The target, a TauD/TfdA-like domain-containing protein: MKDATLYSTLSWQDQLSNQGYCYLPNQTDAQLDEILNVLGQVIQETDVIADAKSPNLVTSDQALDFHTDNHLARYIVWYCQQPAPKGGMSLLCDAELVYAQLNEEEKNLLSKIHVYEHKVFPENRNSNPIVRETGGQRKFYYSFWLARKKYREMPVFKHWCNLIKATPAIKIHLKQHDTLVIDNHRMFHGRTAIEGNRFLKRYWLSLNAE

The starting design, a 68-residue minibinder: MKTIFEDDDFLVTKEIDEDGEEIIHVFFKKDGKIVGGESLVPSLLPATFKSKNTTVEIDKDGVKIIKN

Co-folded model of the target and the binder:
């Protein structure tokens, strides 16, 4: 069993590479900018606010199950402006640990299952299988609210979903100015329900153009 | 893909796949430009999107627009 503290002496970049995420407490705006610059190109910045009076475009206080965001984002960064007084725990699930529990036939079938296309802009074309290998790297793409009707009843899909639920979550409580970085092609993320107001800034980052 | 609502804050569209399932896309607007979006099957994830002027509520029964 890997212990998350095994990587604690590495740079945050090496921690991200090894375990798929890195938690960086209490970062200044300048430190955040440096983290973003190291990771790549910001392709979207979103205010994630849980508040009934919020002018923000995307808010919710409900729990969110494990998913990935848009596949164009290699990394996601959350920067906490205002933590929730209760709830709002960040949850992470390492998709590699889930995938390792499948046999080879199941892995092959999973690679042929596509979710509905997540659109950030109307012209987006970024449909992806739940798992694929590109350039020797395995990449995951999963969101249960985009699961295609024809695949939901397949045994491999049900097994995949059950394994995600059964795999122990990493739980991170973000405090003001804490920063969480994840590899969006490896880590599923979710959250517990939020009580009160919460404000995070969310950044999606791509690698520099090839 | 069909537009079902648009104002200064949101563009909401609907797609129907070959199996008859509806997928809702909510695009966020700022200064007349789309700056992001979310996609979902309403029966799988009820969702609410709020701006200063508009609330978009989505669930298995459809899309409800509330002007604030």
């Amino acid at each position: 069993m890997k212990d998350a503290t095994l990587y604690s002496t590495l740079s945050w970049q090496d921690q991200l590479s090894n375990q798929g995420y890195c938690y960086l407490p209490n970062q200044t705006d300048a430190q955040l900018d440096e983290i973003l610059n190291v990771l790549g190109q910001v392709i979207q910045e979103t205010d994630v606010i849980a508040d009934a009076k919020s002018p923000n475009l995307v808010t919710s206080d409900q729990a969110l199950d494990f998913h990935t965001d848009n596949h164009l984002a290699r990394y996601i960064v959350w920067y906490c402006q205002q933590p929730a007084p209760k709830g709002g725990m960040s949850l992470l699930c390492d998709a590699e640990l889930v995938y390792a529990q499948l046999n080879e036939e199941e892995k092959n079938l999973l690679s042929k299952i596509h979710v509905y296309e997540h659109k950030v802009f109307p012209e987006n074309r970024n449909s992806n299988p739940i798992v694929r290998e590109t350039g020797g790297q395995r990449k995951f793409y999963y969101s249960f609210w985009l699961a295609r009707k024809k695949y939901r009843e397949m045994p491999v899909f049900k097994h995949w979903c059950n394994l995600i639920k059964a795999t122990p979550a990493i739980k991170i409580h973000l405090k003001q100015h804490d920063t969480l970085v994840i590899d969006n092609h490896r880590m599923f993320h979710g959250r517990t329900a939020i009580e009160g107001n919460r404000f995070l800034k969310r950044y999606w980052l791509s690698l520099n153009a090839e | 893909m069909k537009t079902i609502f648009e104002d200064d804050d949101f563009l909401v569209t609907k797609e129907i796949d070959e199996d008859g399932e509806e997928i809702i896309h909510v695009f966020f607007k700022k200064d007349g430009k789309i700056v992001g979006g979310e996609s979902l099957v309403p029966s799988l994830l009820p969702a609410t999107f709020k701006s200063k002027n508009t609330t978009v509520e989505i669930d298995k029964d459809g899309v409800k627009i509330i002007k604030n």

The site centres on target residues Y116 to P122 and F144 to R152, which mix aromatic rings with positive charges, and extends to the target loop around V58. The binder meets it mainly through its third and fourth strands and nearby loops. All structures and binding changes here are computed, not measured.

Each mutant carries substitutions in the binder and is compared with the parent, the best design so far.

Problem: Is binding lost with V35A/L45E/K52Y? Binder L45 rests on target W145, while V35 grazes target Q44, L57 and F121, and K52 grazes target P55.

Solution: Yes, predicted binding declines, and the parent stays. The mutant cannot be placed reliably, so its contacts offer no explanation.

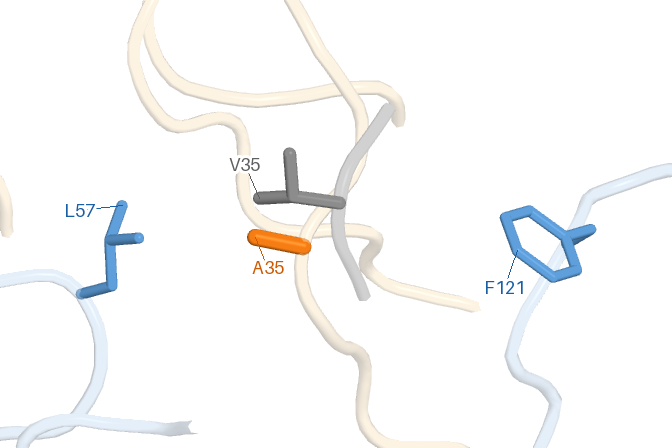
V35A beside target L57 and F121, with the old side chain gray, the new one orange and target residues blue. Here and below, any dashes link polar atoms that lie close in one sampled model; a bond that most other predictions lack is treated as absent in the text.

Problem: Could D17N/D19W weaken the interaction? Binder D17, on the second strand, packs against and hydrogen-bonds to target Y116; loop residue D19 brushes target K149 and K150.

Solution: Yes, it is predicted to weaken it greatly, and is dropped. No dependable pose emerges. Removing two negative charges near lysines may hurt, as may the bulky tryptophan.

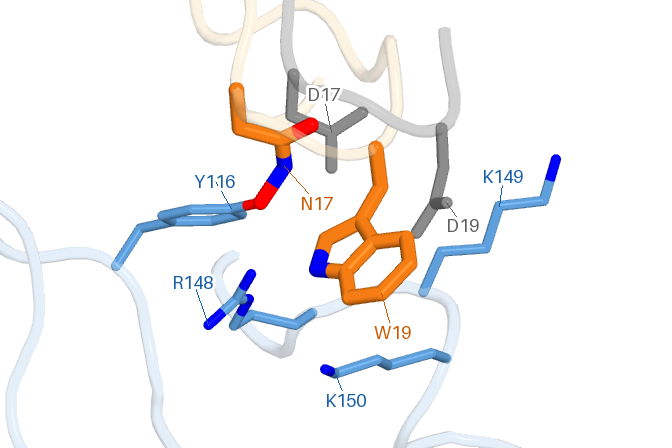
D17N/D19W with target Y116, R148, K149 and K150.

Problem: Would swapping the parent for K2E/I23L/G36S/L45K improve our hit? Binder I23 lies against target Y116, L45 against target W145, and G36 skims target Q44 and V120. K2 has no lasting contact.

Solution: Yes, a predicted improvement, and this becomes the parent. The new residues keep the same partners, but binder E15 gains a salt bridge to target K119, and binder D17 and E18 to target R148. These may outweigh packing lost at binder S39 and F49, though no single substitution can be credited.

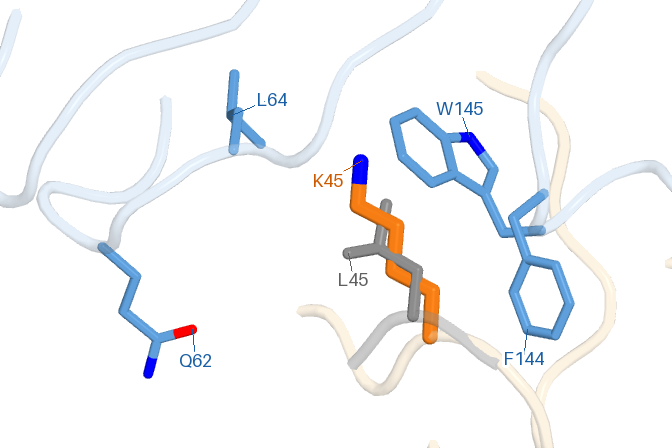
L45K with target Q62, L64, F144 and W145.

Problem: Is binding lost with I16V/L40A/G62S? Only binder L40, on the fourth strand, reaches the target, lightly touching its W145 and L146.

Solution: No, predicted binding is preserved, and the parent is retained. A40 packs against target W145, suggesting that a small side chain suffices here.

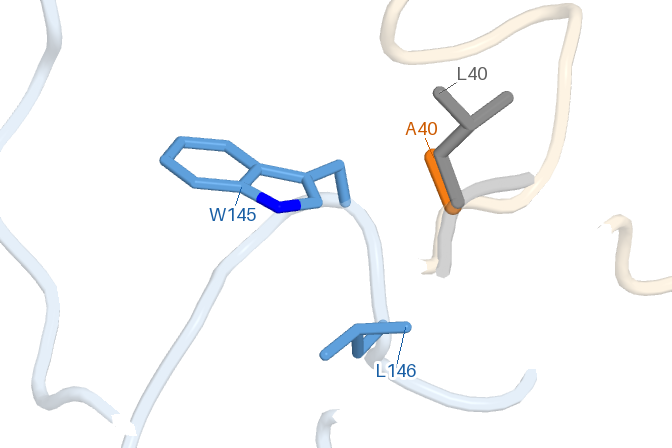
L40A with target W145 and L146.

Problem: Could E38F/S51A/K64R weaken the interaction? Binder E38, on the fourth strand, grazes target K119, S51 grazes target N56 and L57, and K64 has no steady partner.

Solution: Unlikely; it is predicted to strengthen it, and all three substitutions carry forward. F38 packs against target W145, A51 brushes target P55, and binder D17 loses its salt bridge. Contact between the aromatic rings plausibly helps, but is not tested alone.

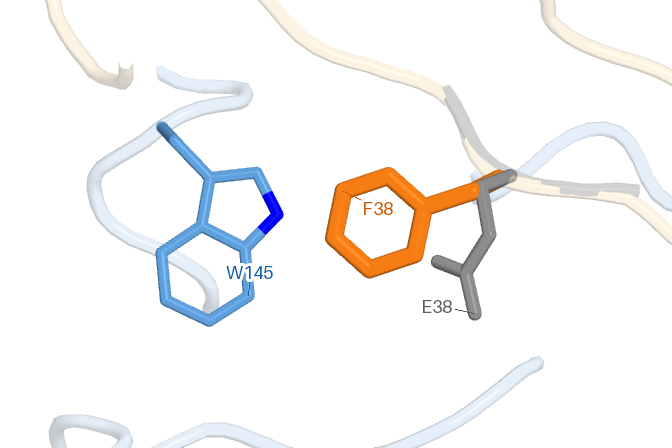
E38F with target W145.

Problem: Would S36Y/S39M/K52L improve on the parent? On the binder's fourth strand, S36 hydrogen-bonds to target Q44 and S39 to the backbone of target K119. K52 leans on target P55.

Solution: No, a large predicted setback, so the parent stands. With no trustworthy pose, one can only infer that larger side chains disrupt the serines' hydrogen bonds or crowd the interface.

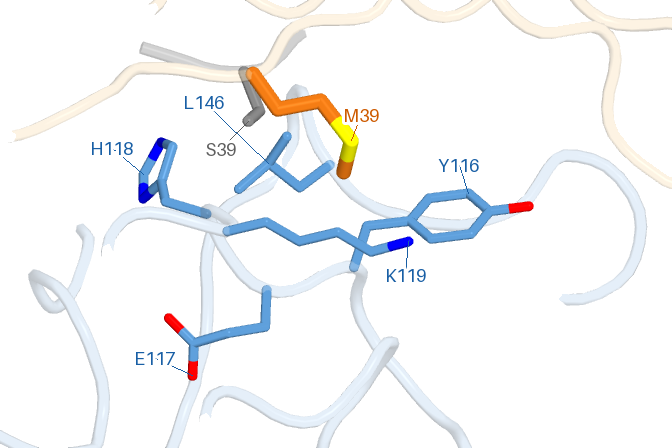
S39M with target Y116, E117, H118, K119 and L146.

Problem: Is binding lost with L23I/F27Y/L44E? Binder L23 contacts target Y116, F27 lies across target K119 to P122, and loop residue L44 nestles against target F144, W145 and R152.

Solution: Yes, predicted binding declines sharply, and the mutant is discarded. I23 keeps its partner, but Y27 only skims target K119, E44 loses steady contact, and nearby salt bridges rearrange. Adding a hydroxyl and a charge probably spoils two hydrophobic contacts.

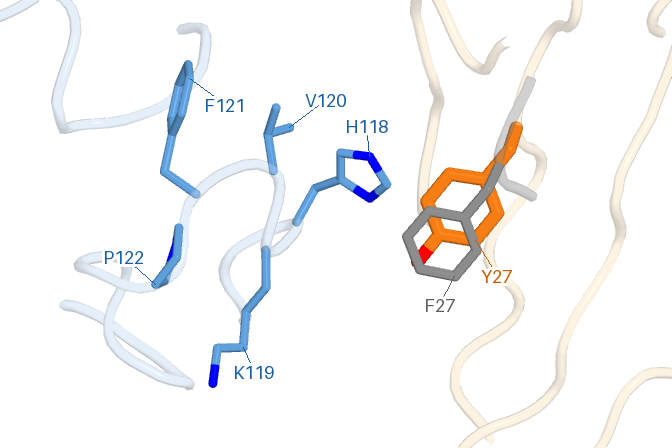
F27Y with target H118, K119, V120, F121 and P122.

Problem: Could F27V/F28R weaken the interaction? On the binder's third strand, F27 covers target K119 to P122 and F28 rests on target L57.

Solution: Yes, it is expected to weaken it severely, leaving the parent in place. The complex cannot be modelled with confidence. Valine may be too short to replace a ring, and arginine probably suits the target's leucine poorly.

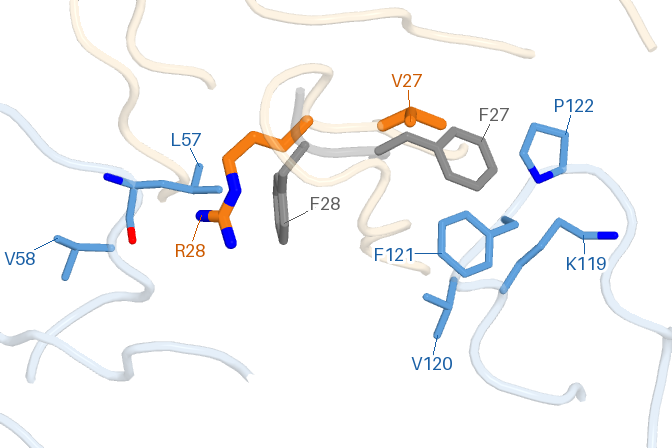
F27V/F28R laid onto the parent's pose, with target L57, V58 and K119 to P122.

Problem: Would trading the parent for E18D/E21K/K50R improve our hit? Binder E18 forms a salt bridge with target K150; E21 forms one with target R152 and leans on target K149. K50 brushes target N56 to V58.

Solution: No, a predicted setback, and it is not kept. D18 pairs with target R148 and R50 makes a backbone hydrogen bond with target T59, but K21 puts a positive charge beside target R152. That repulsion likely outweighs the gains.

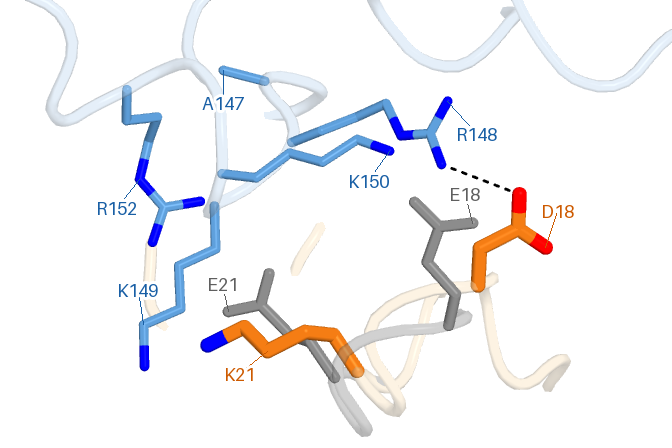
E18D/E21K with target A147, R148, K149, K150 and R152.

Problem: Is binding lost with M1D/E18D/V35I/L44E? Binder M1 touches target P122, E18 pairs with target K150, V35 grazes target Q44, and L44 sits against target F144, W145 and R152.

Solution: Yes, computed binding falls steeply, and the parent remains. D1 bridges to target K119 and I35 reaches target L57, but D18 and E44 hold no steady contact, and binder E21 loses target R152. Both mutants containing L44E fare badly, which points to the leucine's packing without isolating it.

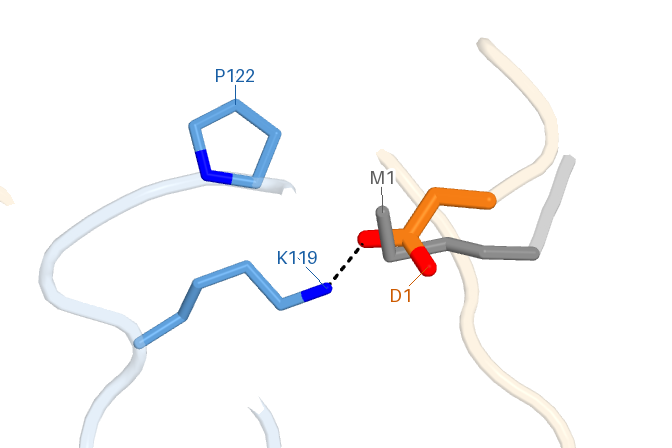
M1D with target K119 and P122.

Problem: Could E21K/L23F/K50A weaken the interaction? Binder E21 engages target K149 and R152, L23 rests on target Y116, and K50 skims target N56 to V58.

Solution: Yes, the prediction is far weaker binding, so the mutant is set aside. There is no reliable structure to inspect. Charge reversal at position 21 is again a suspect, and phenylalanine may crowd target Y116.

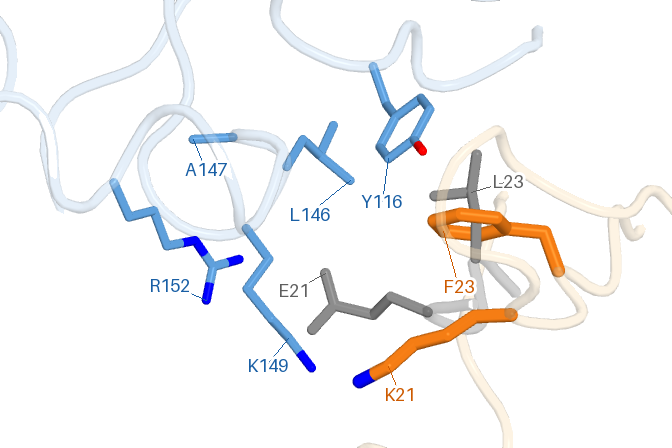
E21K/L23F with target Y116, L146, A147, K149 and R152.

Problem: Would replacing the parent with D17I/D19E improve our hit? Binder D17 lies against target Y116, and D19 just reaches target K150.

Solution: No, it is predicted to be a lateral change, and the parent stays. I17 still contacts target Y116, which gains a hydrogen bond from binder E18, and E19 bridges to target K149. Position 17 apparently need not be acidic, at least when its neighbours are.

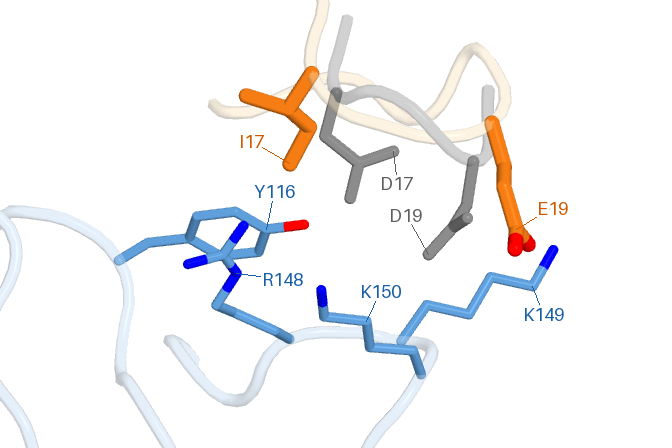
D17I/D19E with target Y116, R148, K149 and K150.

Problem: Is binding lost with L40A/P42L? Binder L40 brushes target W145 and L146, while loop residue P42 makes no lasting contact.

Solution: No, predicted binding is gained, making this the parent. A40 packs against target W145 and binder D19 engages target R148 and K149, although binder F38 and L44 each shed some packing. L42 has no steady partner. Since L40A earlier appeared in a neutral mutant, removing the proline may help by relaxing the loop, but the parent has also changed since then.

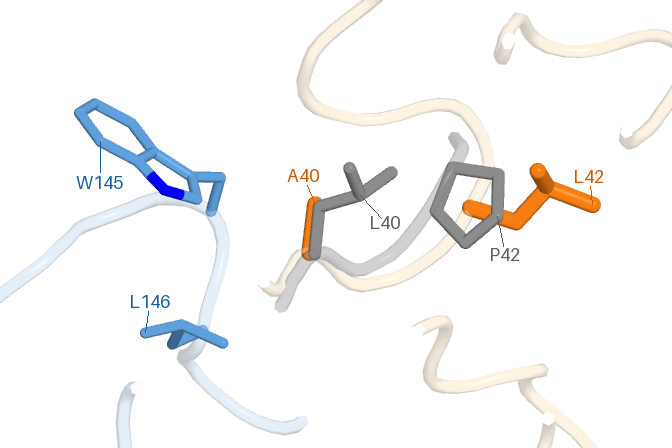
L40A/P42L with target W145 and L146.

Problem: Could F10S/F38L weaken the interaction? Binder F10, on the second strand, rests on target L57, and F38 now only grazes target H118 and W145.

Solution: Yes, modelled binding is much weaker, and neither substitution is kept. No convincing pose is found. Serine may forfeit the hydrophobic contact or unsettle the binder's fold, and losing the ring at position 38 could contribute.

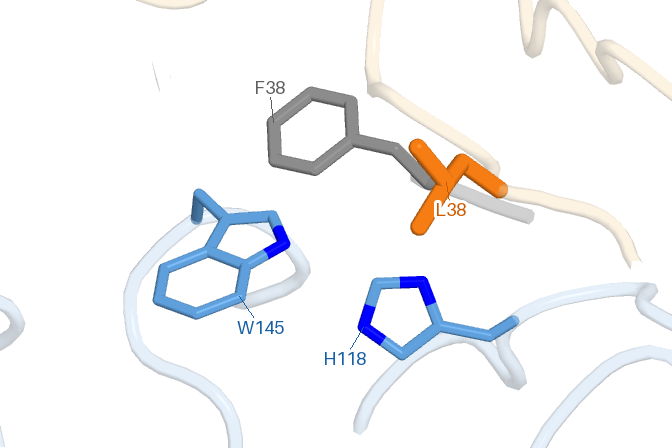
F38L with target H118 and W145.

Problem: Would swapping the parent for K52N/D61V/G62S improve our hit? All three sit in binder loops, and only K52 meets the target, lightly, at its P55.

Solution: Yes, a predicted improvement, and it is adopted. N52 still only brushes target P55, V61 and S62 have no steady partners, and binder L44 regains target F144. The substituted residues' own contacts do not explain the gain.

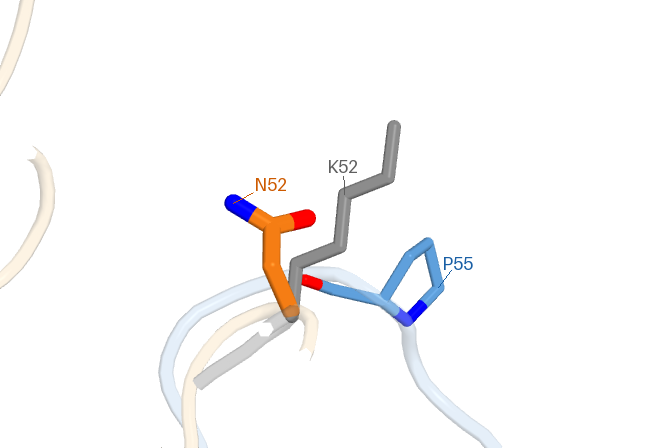
K52N with target P55.

The best design overall carries K2E/I23L/G36S/E38F/L40A/P42L/L45K/S51A/K52N/D61V/G62S/K64R and is predicted to bind far better than the start, with a confidently modelled interface.

Its sequence: METIFEDDDFLVTKEIDEDGEELIHVFFKKDGKIVSGFSAVLSLKPATFKANNTTVEIDKVSVRIIKN

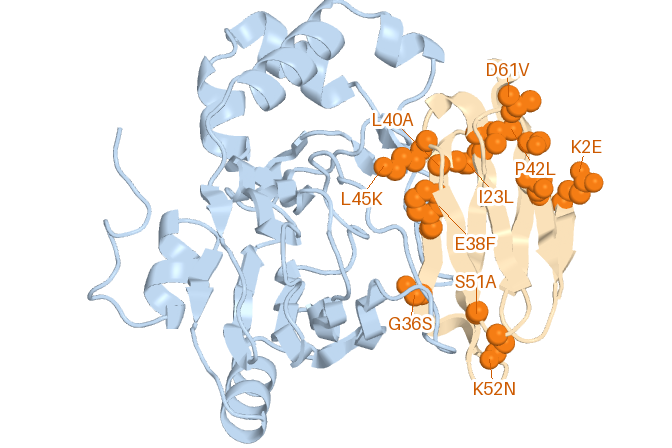
The final complex, with the target pale blue, the binder pale orange and side chains that differ from the start as orange spheres.

What does this target want from a binder? The predictions favor hydrophobic side chains at several points: binder L44 against target F144 and W145, binder L23 and V41 against target Y116, binder F27 against target K119, and binder F10 and F28 against target L57. They also favor acids at binder positions 18, 19 and especially 21, facing the target's basic stretch from R148 to R152.

Along the binder's fourth strand, small residues fit well: S36 and S39 supply hydrogen bonds, and A40 lies against target W145 beside the backbone hydrogen bond made by binder V41. Although substitutions always came in groups, the predictions argue against lysine at binder position 21, glutamate at 44, bulk in place of those serines, and replacing the interface phenylalanines.